User: The target is ribosomal RNA large subunit methyltransferase H from Sulfobacillus.

Target sequence: MRIRLLTVGKPRDPRLVTLTEEYLSRLPGWQWQWDWIKDEAHGDDAVERTLRDEKERLTSRIKPDDYLVLLDVEGQAVTSPQLAERLAKWLQAGRRVTFLVGGSYGVHSDLQRRADWRWSLSQLTFPHALVPLLVSEQIYRAWTIMKGHPYHKA

Starting minibinder: HSPEEDAEDAEAAKEVIEIAKEYGIDTSGVSSLPKAVVSADDEDREAMAETLRFIKKLNRYAKENGDEENFRHMLIALMKYLGLFVEEYEAAQ

Here is the predicted structure of the unmutated complex.
């Protein structure tokens, strides 16, 4: 299976990067990559300009046949077993699954409409730098549930 | 880093360690203020302090919604980032 993190920015702290990649590397036989665009936010009084600029750069990296999962606090919350069910369906479909993490202001509405699924990790707003780590951990946990691996119970 | 900021971060770290104990996570060998938080530059330190405070919110949310098992896994990942499992971070340095 092919999965990708597509993020606005990448955490400065190498420990966040290493841990995120460690969880993704636990998925046997899966191809994963982490792509990012430079975080060039224009400040709080230029939010719409920031979102448009990010949308253009992000859209150039998204193919029409990608399955796009948008991380969105207003998206659908799922249990770990429900995420495992989605993961199993994605495996059967054979499309690349792209997990999109927007910047501090989210993403442009055009990308919200493009998303095939909007996923909420929690109704709480997460610190932006933590989202890749938690997404990768949740993907690994869902995989372990699908396979019956004891990690998910520990 | 001011003495007041260090005291606040240390108290937040103690609270996270107590939360981890409630979830059965082994916290032996963890200091009350992780070395990674103390040594970080101002931006990284602020992000780690925000993470400590966020863990408390996430714990309340998990208890209110019956999501404790999932939170426990997220907590382990976040504690690794914060250096509360010292061996892993020292090997990375």
């Amino acid at each position: 299976m092919r999965i990708r993190l597509l993020t606005v920015g990448k955490p400065r702290d190498p420990r966040l990067v290493t841990l995120t990649e460690e969880y993704l590397s636990r998925l046997p036989g899966w191809q994963w990559q982490w792509d990012w665009i430079k975080d060039e936010a224009h400040g709080d009084d230029a939010v719409e300009r920031t979102l448009r600029d990010e949308k253009e750069r992000l859209t150039s990296r998204i193919k029409p046949d990608d399955y796009l999962v948008l991380l969105d606090v207003e998206g659908q919350a799922v249990t770990s077993p429900q995420l495992a069910e989605r993961l199993a369906k994605w495996l059967q479909a054979g499309r690349r699954v792209t997990f999109l993490v927007g910047g501090s202001y989210g993403v442009h509405s055009d990308l919200q409409r493009r998303a095939d699924w909007r996923w909420s990790l929690s109704q709480l707003t997460f610190p932006h730098a933590l989202v890749p780590l938690l997404v990768s951990e949740q993907i690994y946990r869902a995989w372990t549930i699908m396979k019956g691996h004891p990690y998910h119970k520990a | 880093h001011s003495p007041e900021e260090d005291a606040e971060d240390a108290e937040a770290a103690k609270e996270v360690i107590e939360i981890a104990k409630e979830y059965g996570i082994d916290t032996s060998g963890v200091s009350s203020l992780p070395k990674a938080v103390v040594s970080a530059d101002d931006e990284d330190r602020e992000a780690m302090a925000e993470t400590l405070r966020f863990i408390k919110k996430l714990n309340r949310y998990a208890k209110e919604n019956g999501d404790e098992e999932n939170f426990r896994h997220m907590l382990i990942a976040l504690m690794k980032y914060l250096g509360l499992f010292v061996e892993e971070y020292e090997a990375a340095q």

Expert: All structures and effects on binding here are a model's predictions, presumably reasonable but not measured.

User: Would p.Asp44Ser with p.Arg72Ile make the binder better?

Expert: Probably not; it looks unchanged. In the binder's third helix, Ser44 gives up a salt bridge to target Arg12 and only grazes Asp13. In the fourth, Ile72 cannot replace arginine's hydrogen bond to the backbone of target Ala154. Both links seem dispensable, and the starting design remains the incumbent.

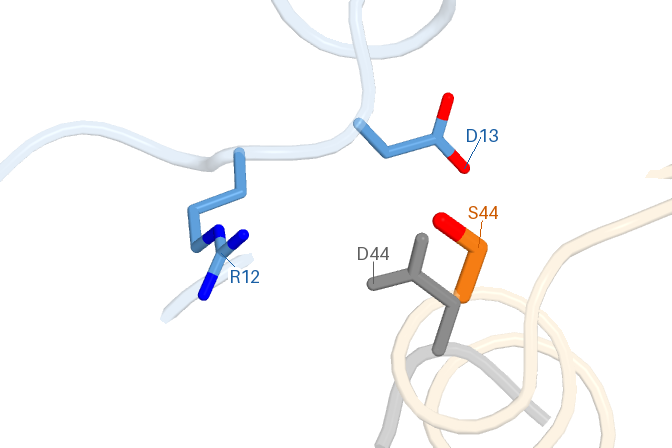
p.Asp44Ser beside target Arg12 and Asp13, with the old side chain gray, the new one orange and target residues blue. Dashes in these pictures mark polar contacts in a single prediction; the text follows the consensus of the predictions, so the two can differ.

User: Is p.Met74His harmful or helpful to the complex?

Expert: Neither; it is predicted to be roughly neutral and is not kept. Met74, in the fourth helix, rests against target Leu134. Histidine also reaches Leu121, Phe126 and Gln138, and hydrogen-bonds to the Leu121 backbone. Other contacts come and go, with binder Thr51 leaving target Leu130, so losses may offset the gains.

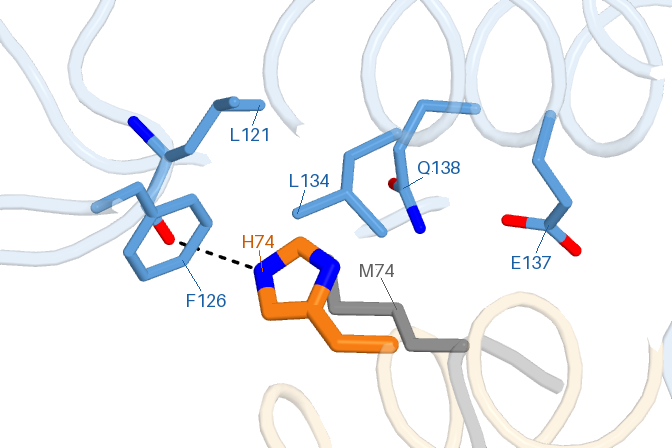
p.Met74His among target Leu121, Phe126, Leu134 and Gln138.

User: Does p.Leu58Met weaken or strengthen the association?

Expert: It strengthens it in the model, and this variant becomes the incumbent. Leu58, in the third helix, touches target Leu124, while methionine spans both Leu124 and Phe126. Its longer, flexible side chain may fit this hydrophobic loop more comfortably than branched leucine.

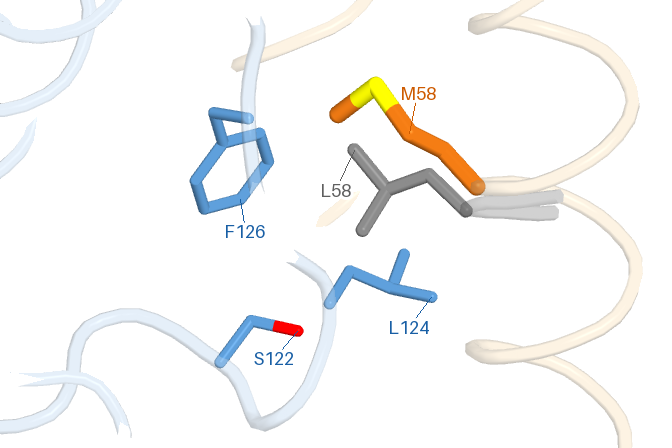
p.Leu58Met near target Leu124 and Phe126.

User: Does the variant with p.Val37Tyr and p.His73Ile bind less well than the incumbent?

Expert: Yes, it is expected to, and it is dropped. Tyr37, in the second helix, loses valine's faint contact with target Arg15. His73, in the fourth, lies against target Arg141, Tyr151 and His152 and hydrogen-bonds to the backbone of the latter two. Isoleucine has no polar side-chain atoms and keeps only the Arg141 contact. That could explain the decline, though either mutation may contribute.

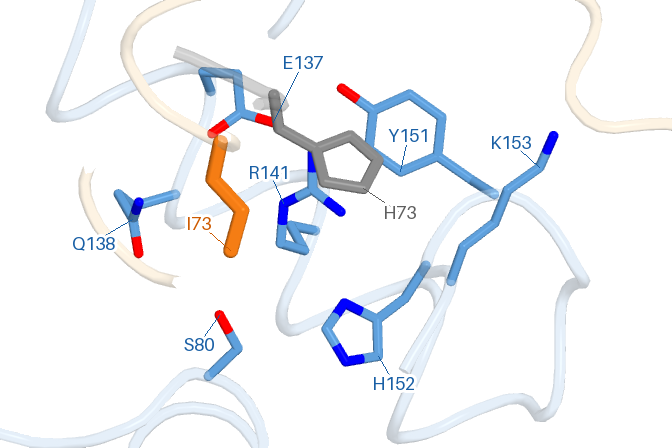
p.His73Ile near target Arg141, Tyr151 and His152.

User: Would p.Val30Phe improve the binder?

Expert: Probably, yes, and by a large margin, making this the new incumbent. Neither side chain at this loop position steadily touches the target. Elsewhere, binder Asp44 switches its salt bridge from target Arg12 to Arg15, Met74 gains target Phe126, and Tyr81 gains target Leu19. Phenylalanine may alter the binder's internal packing, but direct contacts do not explain the gain.

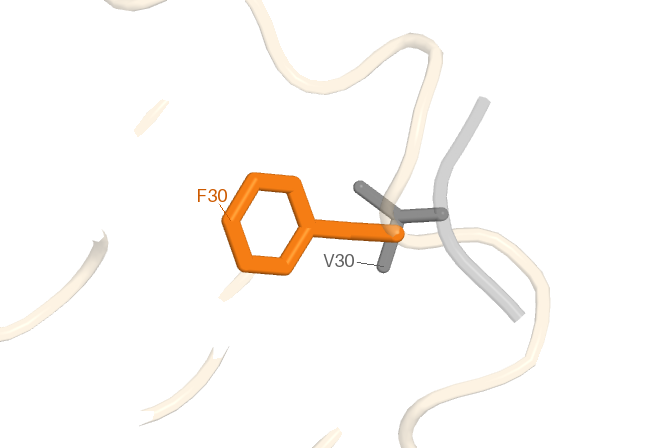
p.Val30Phe, with no target residue close enough to be drawn.

User: Are p.Tyr61Ser and p.Phe85Ile together harmful or helpful?

Expert: Very harmful, by prediction, so the incumbent stays. Tyr61, in the third helix, covers target Gln123 and Leu124, whereas serine reaches only Leu124. Phe85, in the fourth, lies against target Arg15, which isoleucine no longer holds. The binder also shifts on the target. Broad aromatic surfaces may help seat it, but the two losses cannot be separated.

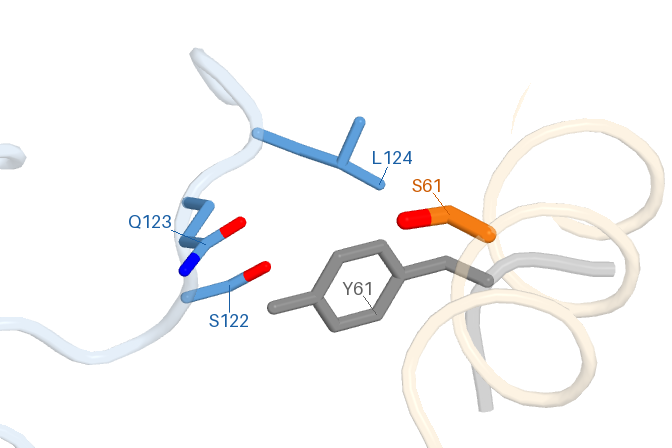
p.Tyr61Ser near target Gln123 and Leu124.

User: Does p.His73Ser with p.Phe85Gln weaken or strengthen the association?

Expert: It greatly weakens the modelled association, and the pair is discarded. Ser73 keeps histidine's contact with target Arg141 and adds a hydrogen bond to Glu137, but Gln85 loses target Arg15. Again the binder shifts and the salt bridge from its Asp44 to Arg15 disappears. An aromatic ring can stack against arginine, so losing Phe85 is a plausible shared cause, though neither variant isolates it.

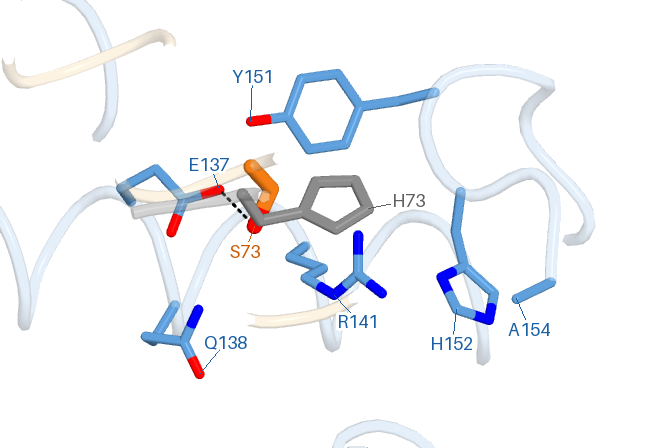
p.His73Ser near target Glu137 and Arg141.

User: Does the p.Glu50Ala variant bind less well than the incumbent?

Expert: Yes, far less well in the prediction, and it is set aside. Glu50, in the third helix, leans on target Pro127, which alanine does not reach. Binder Glu69 gains a salt bridge to target Arg141, apparently without compensating. The mutation removes both reach and negative charge, and this result alone cannot say which matters.

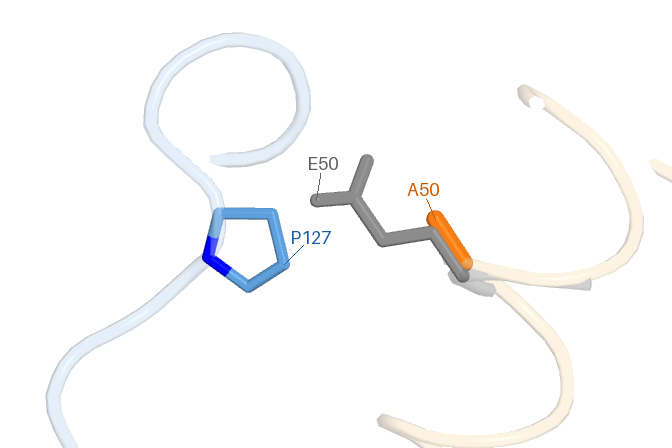
p.Glu50Ala beside target Pro127.

User: Would p.Met74His with p.Leu84Asp make the binder better?

Expert: Probably, yes, and both mutations enter the incumbent. His74 keeps methionine's contacts with target Leu121, Phe126 and Leu134, adding Gln138 and a hydrogen bond to the Leu121 backbone. Further along the fourth helix, Asp84 gives up leucine's contact with target Leu19 but stays against Arg15, where a negative charge may be welcome. His74 alone looked neutral in an earlier background, so the gain could come from Asp84, the combination or the changed surroundings.

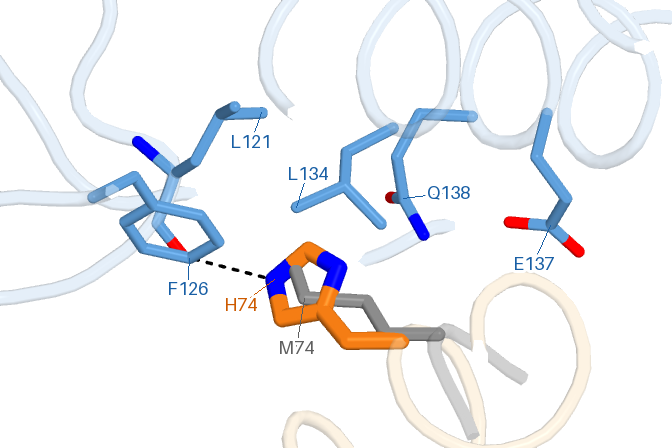
p.Met74His among target Leu121, Phe126, Leu134 and Gln138.

User: Is p.Met48Arg harmful or helpful to the complex?

Expert: It is computed to be harmful and is not adopted. Met48, in the third helix, only brushes target Asp13 and Arg15. Arginine forms a salt bridge with Asp13 but brings positive charge near Arg15, while binder Tyr81 loses Asp13 and Asp84 loses Arg15. Repulsion and disturbed neighbours probably outweigh the new bridge.

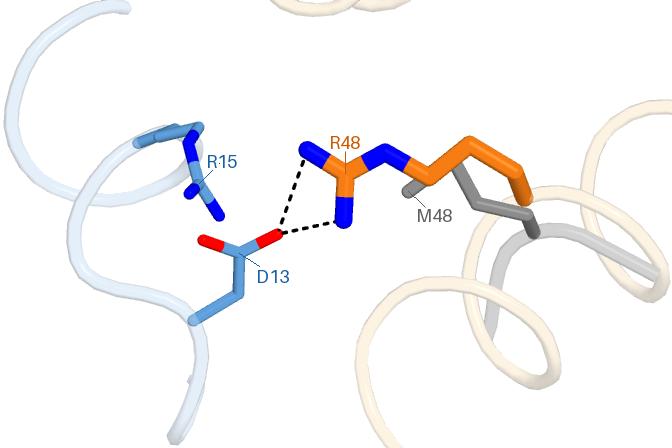
p.Met48Arg beside target Asp13 and Arg15.

User: Does p.Asp84Trp weaken or strengthen the association?

Expert: It weakens it sharply in the model, so Asp84 stays. Aspartate sits against target Arg15, but tryptophan finds no lasting contact. Binder Asp44 swaps target Arg15 for Arg12, and His74 loses its bond to the target's Leu121 backbone. The bulky ring seems to suit this spot less than either aspartate or leucine.

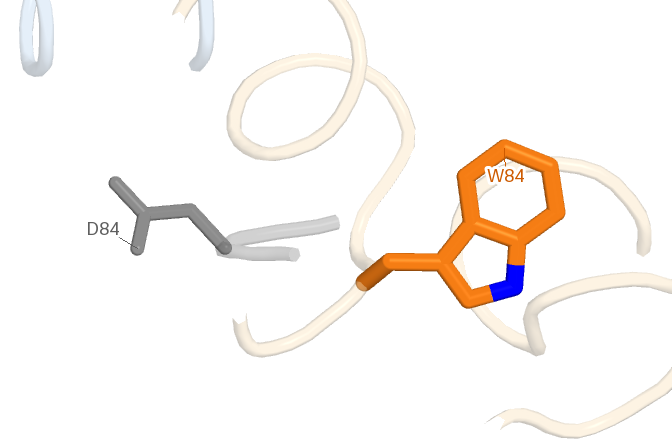
p.Asp84Trp, with the old binder laid onto the new pose and no target residue close enough to be drawn.

User: Does the p.Glu50Asp variant bind less well than the incumbent?

Expert: No, it is predicted to bind about as well, and the incumbent stands. Like alanine, aspartate loses the contact with target Pro127, yet without the steep decline. That suggests charge or polarity matters more here than touching the proline, although the backgrounds differ and no salt bridge explains it.

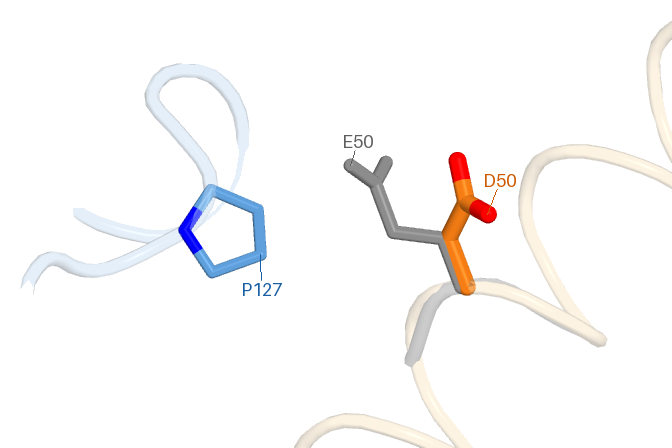
p.Glu50Asp beside target Pro127.

User: Would p.Glu50Ile with p.Ala77Met improve the binder?

Expert: Probably not; it looks far worse and is dropped. Ile50 keeps the contact with target Pro127 but removes the acid. In the fourth helix, Ala77 sits against target Leu133 and Glu137, and methionine trades Leu133 for Tyr23. Nearby, binder His74 stops packing against target Leu121. Lost charge, crowding at position 77 or both could be responsible.

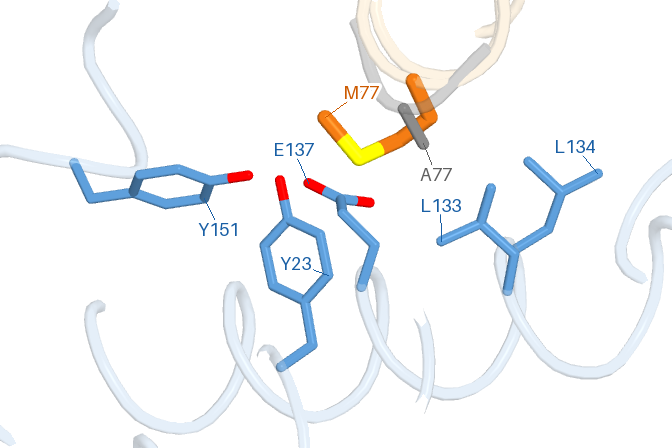
p.Ala77Met near target Tyr23, Leu133 and Glu137.

User: Is p.Met58Gly harmful or helpful to the complex?

Expert: Neither; the prediction is roughly neutral, and Met58 stays. Glycine loses target Phe126 and scarcely reaches Leu124, while binder Asp84 picks up target Leu19. The contacts do not explain this tolerance. Methionine's earlier advantage over leucine may depend on the background, or reflect relief of an awkward fit more than added packing.

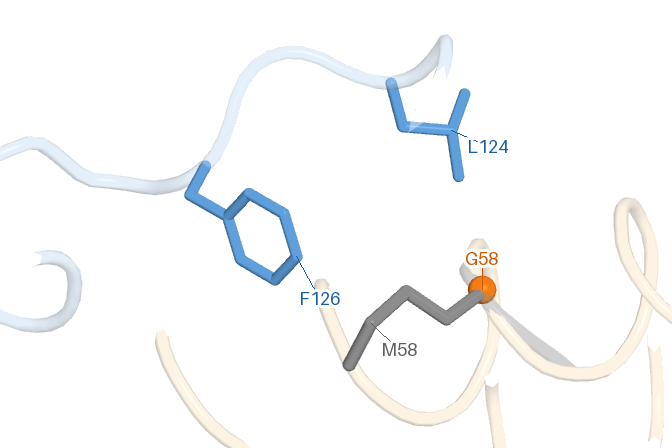
p.Met58Gly near target Leu124 and Phe126.

User: Does p.Asp44Glu weaken or strengthen the association?

Expert: It does neither in the model and is not carried forward. Glutamate preserves the salt bridge to target Arg15 and avoids aspartate's close approach to the like-charged target Asp13. That repulsion appears to cost little.

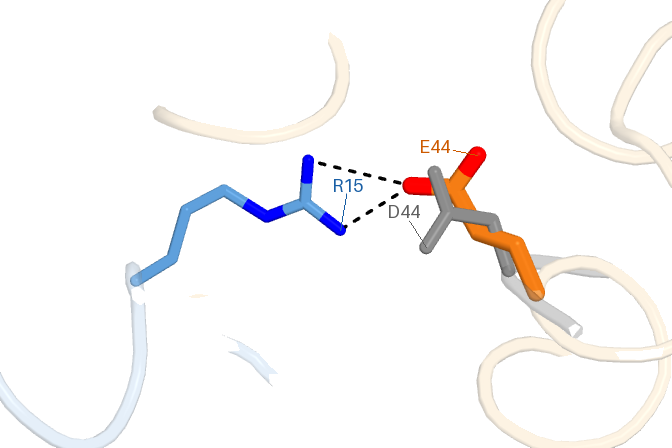
p.Asp44Glu beside target Arg15.

User: Does the variant with p.Glu43Leu and p.Phe54Met bind less well than the incumbent?

Expert: No, it is expected to bind about equally, leaving the incumbent in place. Both positions lie in the third helix. Leu43 gives up a salt bridge to target Arg12. Met54 retains phenylalanine's contacts with target Leu124, Phe126 and Pro127 but loses Thr125. A flexible hydrophobic side chain seems adequate here, and the Arg12 bridge again looks optional.

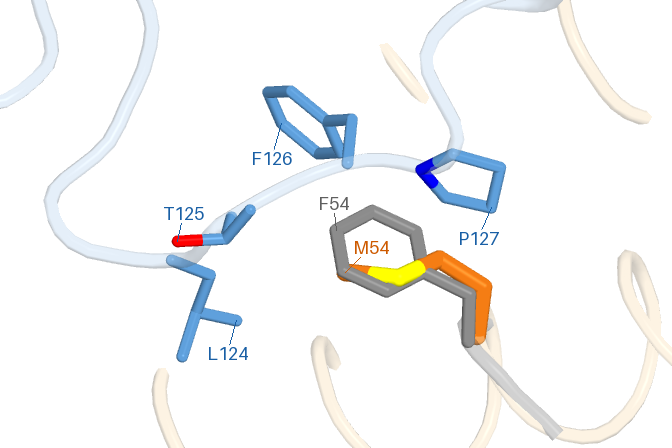
p.Phe54Met against the target loop from Leu124 to Pro127.

User: Which design is best overall?

Expert: The one carrying p.Val30Phe, p.Leu58Met, p.Met74His and p.Leu84Asp. It is predicted to be far better than the start, with a confidently modelled interface.

Its sequence: HSPEEDAEDAEAAKEVIEIAKEYGIDTSGFSSLPKAVVSADDEDREAMAETLRFIKKMNRYAKENGDEENFRHHLIALMKYLGDFVEEYEAAQ

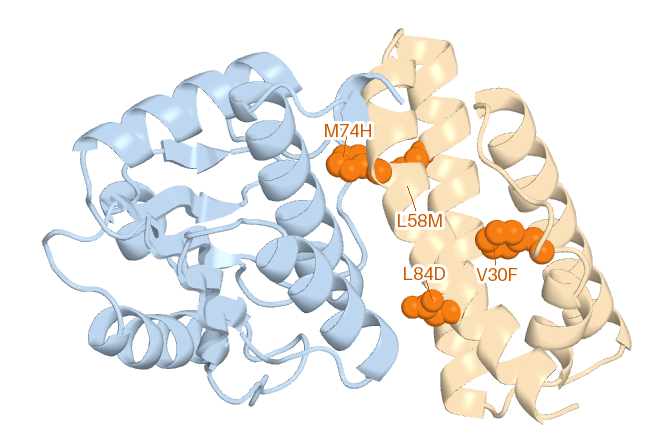
The final complex, with the target pale blue, the binder pale orange and side chains that differ from the start as orange spheres.

User: What does this target want from a binder?

Expert: The predictions favor an interface carried by the third and fourth helices. The third covers the target loop from Gln123 to Pro127 with a large hydrophobic residue at 54 and tyrosine at 61. Methionine at 58 does better than leucine, though it later seems dispensable. Position 50 appears to want an acid.

In the fourth helix, the favored design places His73 against target Arg141, His74 at the Leu121 backbone, and small Ala77 against Leu133. Binder Leu78 and Tyr81, neither tested, cover target Leu130 and its neighbours. Around target Arg15, the predictions favor acids at binder positions 44 and 84 and an aromatic ring at 85. Away from the interface, they strongly favor Phe30.

They disfavor arginine at 48, tryptophan at 84 and alanine at 50. Replacing Tyr61, His73, Ala77 or Phe85 also looks risky, though that evidence comes only from paired mutations. Salt bridges to target Arg12 seem to add little, and a new polar contact is a poor trade if it unsettles the packing around it.